# Fitting an antibody to carbonyl reductase family member 4

When acidic and basic side chains share a helix, a charge placed to attract one may repel its neighbour. This site on carbonyl reductase family member 4, from Sauria, poses that problem, and adds nonpolar side chains and exposed loop backbone, each with its own chemical needs.

The target sequence, which may be one domain of the protein: MSKVCAVFGGSRGIGQAVAQLLAQKGYCVAVIARNLDRAQATVDGLGAGHLALSCDITKEEAIQKTFKEIENKLGHISCLVNAAGINRIRPQGQEKQKTWNQD

The starting antibody Fv: VH: QVQLQQSGSELVRPGASVKLSCKASGYTFTGSDVHWVKQRPGQGLEWIGTIDEVTGFTYYDEKFKNKATLTVDTSSSTAFMQLSSLTSEDSAVYFCTRLIFYRIVRTRELYWGQGTLVTVSA VL: QAVVTQESALTTSPGETVTLTCRSSTGAVKASHYANWVQEKPDHFFTGLIGDTSNRMPGVPARFSGSLIGHKAALTITGAQTEDESVYFCALQRNRRWVFGGGTKLTVL

Every structure and binding outcome here comes from computation rather than experiment. Numbering runs sequentially along each chain, without an antibody numbering scheme. Binder residues carry VH or VL, and all others belong to the target. Each step starts from the working design, the best so far.

## The light-chain loops

Does VL N55H + R96Y raise, lower or preserve predicted binding? It raises it, and both mutations enter the working design. In CDR-L3, VL Arg96 lies against Leu36 and Leu51 and forms a salt bridge with Glu69, but sits near the positive Lys73. Tyrosine keeps the Leu36 contact and hydrogen-bonds to Glu69, plausibly relieving repulsion. VL position 55, in CDR-L2, has no stable target contact before or after, although this step alone cannot divide the credit.

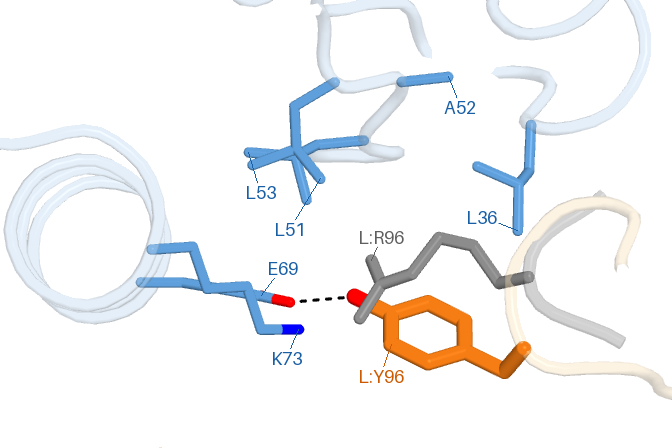
VL R96Y near Leu36, Glu69 and Lys73, with the old side chain gray, the new one orange and target residues blue. Here and below, any dashes link polar atoms that lie close in one sampled model; the discussion ignores those that don't recur across predictions.

Would you keep VL S32V or drop it? Keep it, since predicted binding improves. In CDR-L1, serine's hydrogen bond to Asp44 gives way to valine resting against Gly47. Glycine leaves the target's backbone accessible, which may suit a compact nonpolar group. Contacts also shift elsewhere, including in CDR-H2, so the gain may not be wholly local.

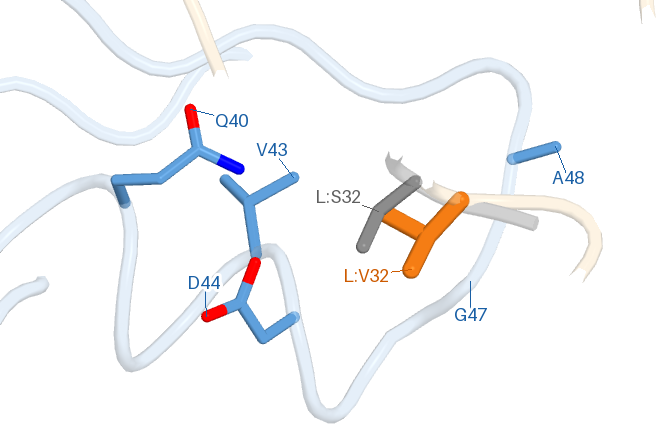
VL S32V beside Val43, Asp44 and Gly47.

Does VL Y96R make the antibody bind better? No, it is predicted to bind far worse, and tyrosine stays. Arginine regains the Glu69 salt bridge but gives up packing against Leu36 and again brings positive charge near Lys73. This reversal isolates VL position 96 and suggests that the salt bridge does not repay those costs.

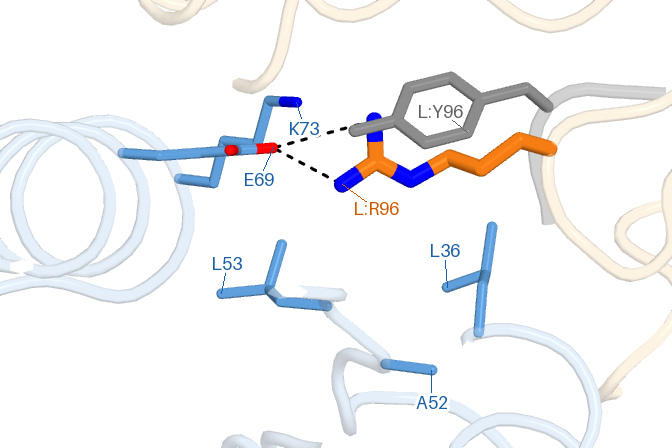
VL Y96R among Leu36, Glu69 and Lys73.

What is the predicted effect of VL Y96F on binding? Strongly negative, so it is set aside. Phenylalanine retains the ring that lies against Leu36, yet the variant cannot be placed reliably on the target. The missing hydroxyl appears important, perhaps for reaching Glu69, although that hydrogen bond, seen when tyrosine first enters, is not steady in the current working design.

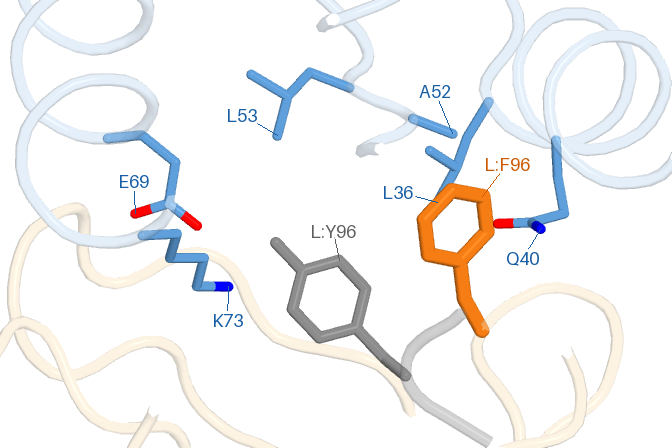
VL Y96F laid onto the earlier design's pose, near Leu36, Glu69 and Lys73.

Is binding expected to rise, fall or hold with VH I104R + VL Y96R? It falls sharply, and neither mutation is kept. VH position 104, in CDR-H3, only grazes Met1 with either side chain. VL Arg96 trades Leu36 packing for a hydrogen bond to the Ala52 backbone and a salt bridge to Glu69, still close to Lys73. VL Y96R alone already causes a large loss, so the effect of VH I104R remains unknown.

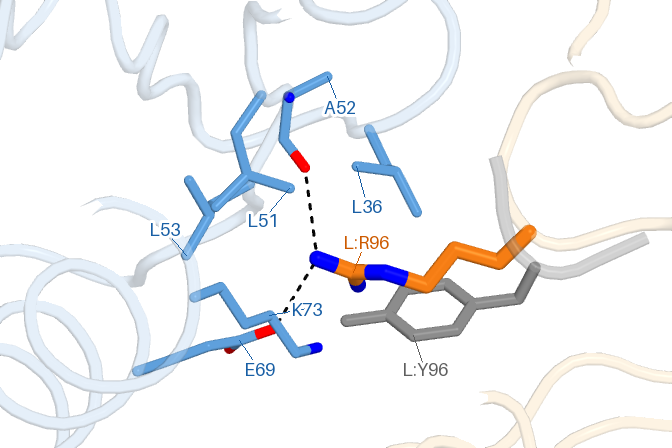
VL Y96R with Leu36, Ala52, Glu69 and Lys73.

## The helix bearing Glu69 and Lys73

Should VH D33S be kept or dropped? Drop it, as modelled binding suffers badly. VH Asp33, in CDR-H1, forms a salt bridge with Lys73 while lying near the negative Glu69. Serine removes both the attraction and the repulsion, and no dependable binding arrangement emerges. Here the salt bridge seems to outweigh the nearby like charge.

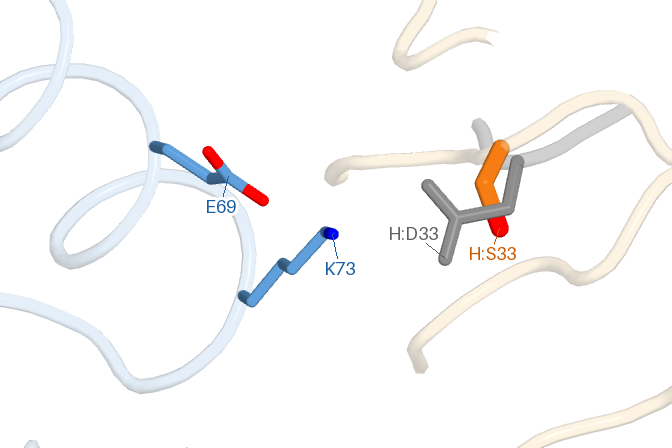
VH D33S beside Glu69 and Lys73.

Does VH F101M + R103Y improve binding? No, predicted binding is much weaker, and the working design stands. In CDR-H3, VH Phe101 rests on Lys73, while VH Arg103 hydrogen-bonds to the Glu71 backbone and lies along Asn72 and Leu74. Methionine removes a flat ring, and tyrosine replaces a flexible, charged hydrogen-bond donor. The variant's placement is uncertain, and neither mutation can be blamed individually.

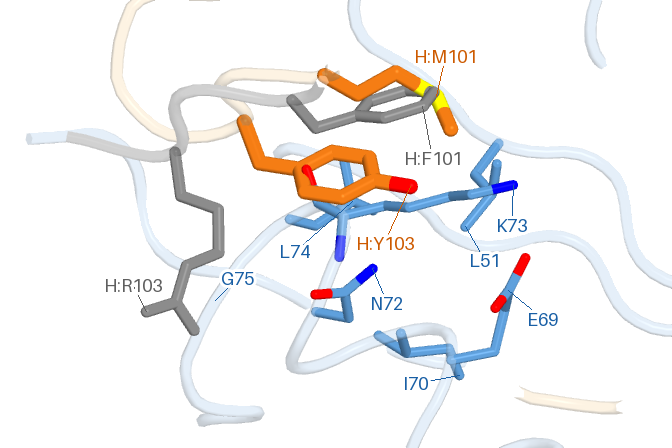
VH F101M + R103Y laid onto the earlier design's pose, near Asn72, Lys73 and Leu74.

How does VL N95E + Y96R affect computed binding? Very negatively, so both are discarded. In the working design, VL Asn95 of CDR-L3 brushes Leu36, Gln40 and Ala52, and VL Tyr96 lies against Leu36. The variant yields no trustworthy structure to inspect. An adjacent negative charge evidently fails to rescue the arginine, but glutamate's own effect is not isolated.

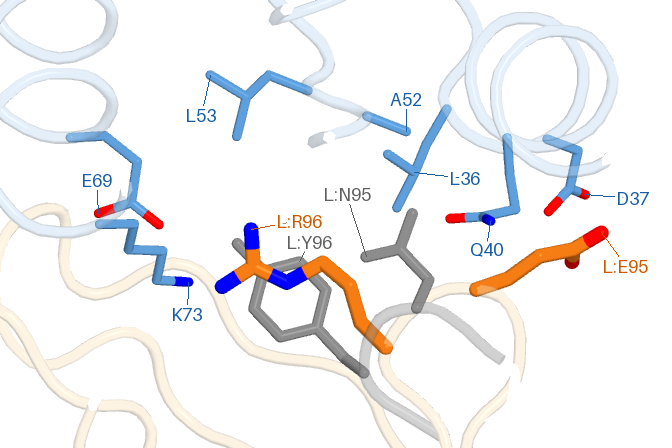
VL N95E + Y96R laid onto the earlier design's pose, near Leu36, Gln40 and Glu69.

## CDR-H2 and the surface around Asp44 and Ala48

Does VH F57N strengthen, weaken or preserve predicted binding? It strengthens it and joins the working design. In CDR-H2, phenylalanine only skims Ser54, and asparagine only skims Lys65 and Glu69, while VH Val54 and VH Thr55 lose their packing against Glu69. The contacts do not explain the gain. A small polar residue may simply suit these charged surroundings better than an underused ring.

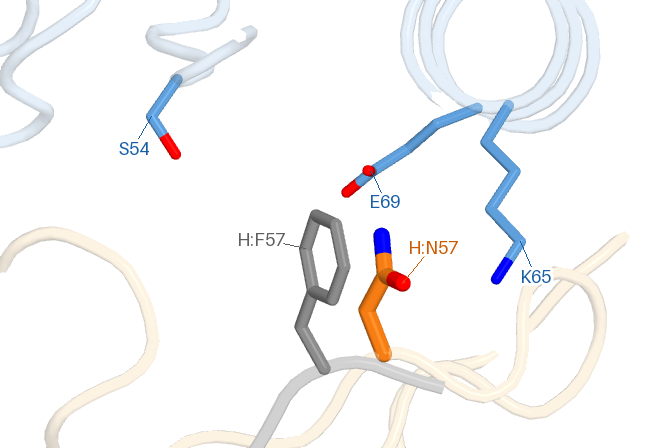
VH F57N near Ser54, Lys65 and Glu69.

Would you carry VL Y34I forward or leave it behind? Leave it, because predicted binding drops steeply. VL Tyr34, in CDR-L1, covers Ala48 and hydrogen-bonds to the Gly49 backbone, whereas isoleucine makes no lasting contact. Its shorter, nonpolar side chain probably cannot reach this loop, and new contacts from VL Ala31 to Ala48 and VL Asn95 to Asp37 do not compensate.

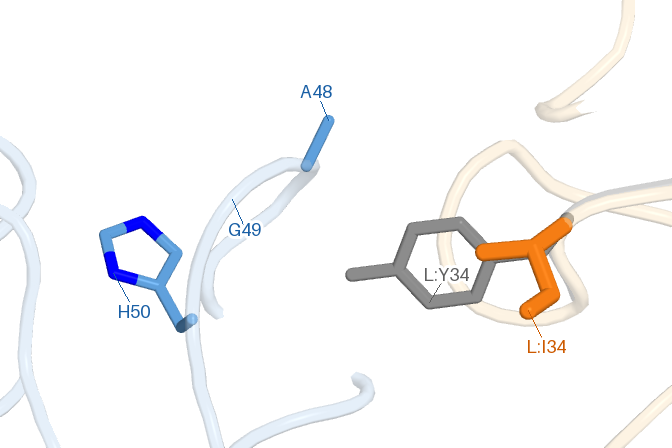
VL Y34I facing Ala48, Gly49 and His50.

Does VL R94T give better binding? No, it is predicted to bind worse, and arginine remains. VL Arg94, in CDR-L3, lies along Gln40 and forms a salt bridge with Asp44. The short, neutral threonine scarcely reaches Gln40. Losing the charge pair probably explains the decline, which comes despite added heavy-chain contacts with Glu69 and Asn72.

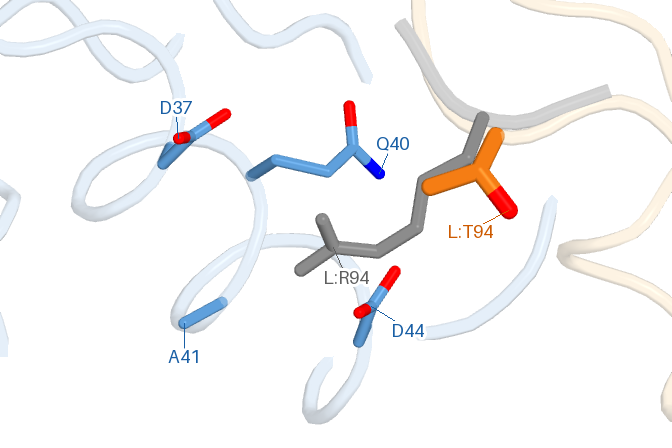
VL R94T beside Gln40 and Asp44.

## The helix ends near Lys73 and Gly47

What is the predicted effect of VH D33E? Neutral, so the working design retains aspartate. Glutamate preserves the Lys73 salt bridge, adds packing against that lysine and remains near Glu69. Together with the serine result, this suggests that negative charge matters more here than exact length.

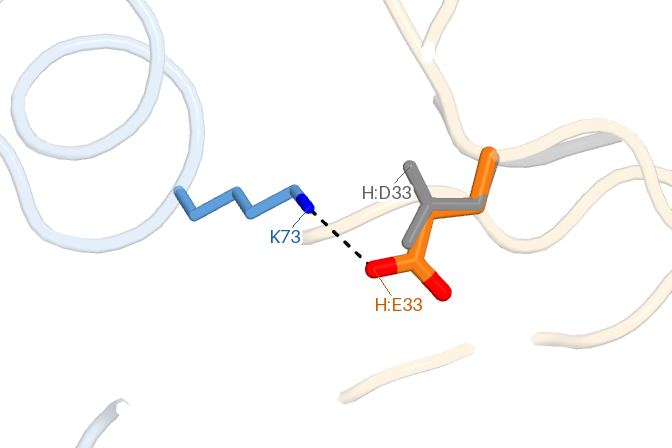
VH D33E next to Lys73.

Does VH R103L raise, lower or maintain modelled binding? It lowers it greatly and is not kept. Arginine hydrogen-bonds to the Glu71 backbone and stretches across Asn72, Lys73 and Leu74, while the leucine variant finds no convincing placement. Backbone carbonyls near a helix's C-terminal end often welcome a positive donor, a role leucine cannot fill. The same need could account for the loss in the earlier pair containing VH R103Y.

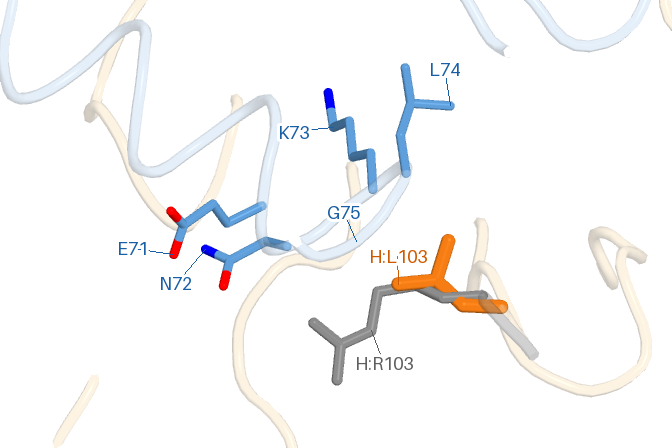
VH R103L laid onto the earlier design's pose, near Glu71, Asn72, Lys73 and Leu74.

Is VL V32H one to keep or drop? Drop it, as predicted binding suffers. In the current working design, valine nestles against Val43, Asp44 and Gly47. Histidine still meets Asp44 and Gly47 and adds a hydrogen bond to the Asp44 backbone, but loses Val43. Serine and histidine both make hydrogen bonds here and both trail valine, suggesting that compact nonpolar fit matters more.

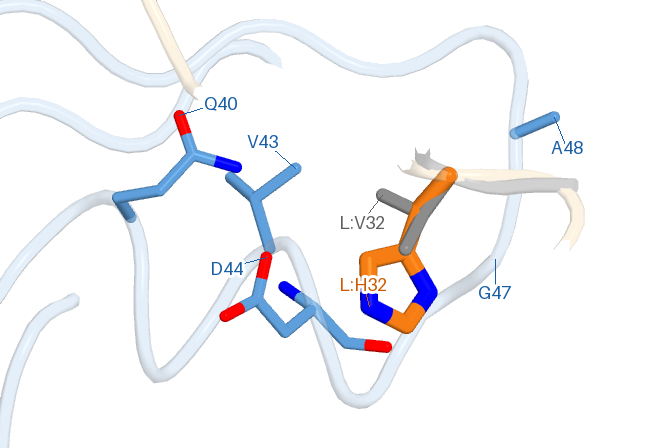
VL V32H against Val43, Asp44 and Gly47.

## Around Glu69 and Lys65

With VH Asn57 in place, does VL Y96R improve binding? No, computed binding is worse, and tyrosine is retained. Tyrosine lies against Leu36 and hydrogen-bonds to Glu69. Arginine instead bonds to the Ala52 backbone and pairs with Glu69. Lost packing and repulsion from nearby Lys73 remain the likely costs.

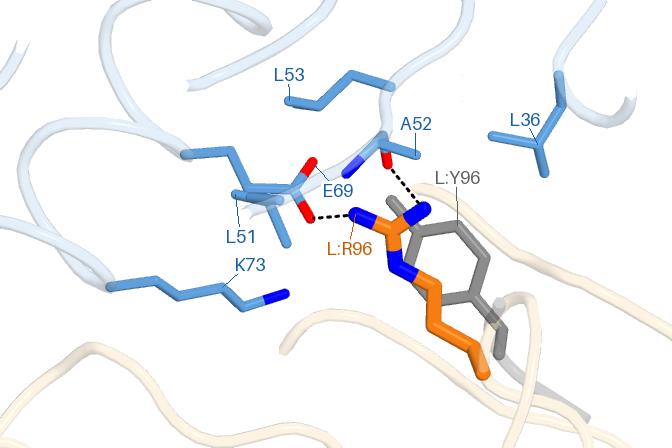
VL Y96R surrounded by Leu36, Ala52, Glu69 and Lys73.

What effect is VH T55S expected to have on binding? A neutral one, and threonine stays. In CDR-H2, VH Thr55 leans on Lys65 and hydrogen-bonds to it through its own backbone. Serine keeps the packing without that bond, while VH Asp52 gains contact with Glu69. Neither threonine's methyl group nor the bond appears essential.

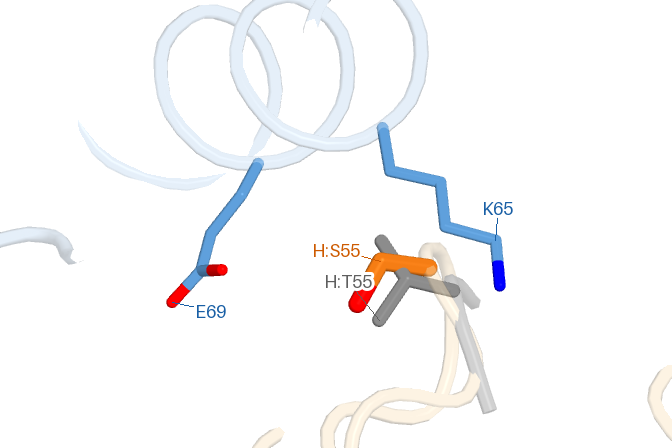
VH T55S near Lys65 and Glu69.

Does VH T55N raise, lower or preserve predicted binding? It roughly preserves it, leaving the working design unchanged. Asparagine keeps threonine's contacts with Lys65 and adds a hydrogen bond to that residue's backbone. Elsewhere, VL Tyr96 gains packing against Glu69 and VH Asp52 loses its salt bridge to Lys73. These changes may offset one another, or the position may simply tolerate small polar residues.

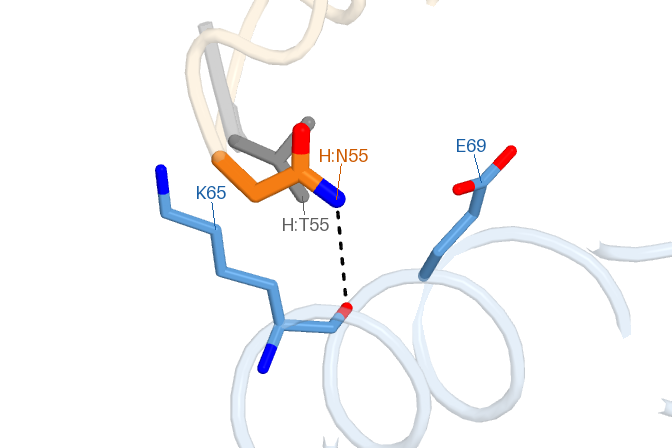
VH T55N beside Lys65 and Glu69.

## The whole interface

The best design carries VH F57N and VL S32V + N55H + R96Y. It is predicted to bind far better than the starting antibody, and its interface is modelled with confidence.

Its sequence: VH: QVQLQQSGSELVRPGASVKLSCKASGYTFTGSDVHWVKQRPGQGLEWIGTIDEVTGNTYYDEKFKNKATLTVDTSSSTAFMQLSSLTSEDSAVYFCTRLIFYRIVRTRELYWGQGTLVTVSA VL: QAVVTQESALTTSPGETVTLTCRSSTGAVKAVHYANWVQEKPDHFFTGLIGDTSHRMPGVPARFSGSLIGHKAALTITGAQTEDESVYFCALQRNYRWVFGGGTKLTVL

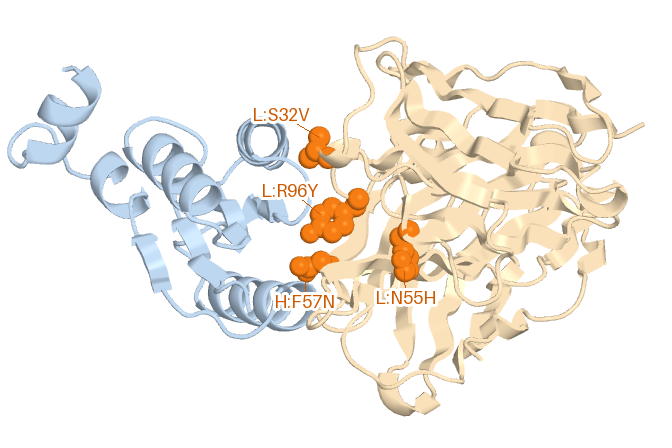
The final complex, with the target pale blue, the binder pale orange and side chains that differ from the start as orange spheres.

On the light chain, the predictions favor tyrosine at VL 96, spanning Leu36 and Glu69 without bringing a charge near Lys73. They also favor compact, nonpolar valine at VL 32, tyrosine at VL 34 to reach Ala48 and Gly49, and arginine at VL 94 to pair with Asp44. VL His55 comes along with no evidence of a benefit of its own.

On the heavy chain, they favor an acidic side chain at VH 33 for Lys73 and arginine at VH 103 for the end of that helix. Asparagine is preferred to phenylalanine at VH 57, while VH 55 accepts threonine, serine or asparagine. VH Asp52, VH Val54, VH Phe101 and VH Arg106 also contact the target, but none is tested alone.

The predictions argue against arginine or phenylalanine at VL 96, serine or histidine at VL 32, and stripping the charged or hydrogen-bonding groups from VH 33, VH 103, VL 34 or VL 94. On this surface of mixed charges, an added salt bridge or hydrogen bond has to be weighed against its neighbours and the packing it displaces.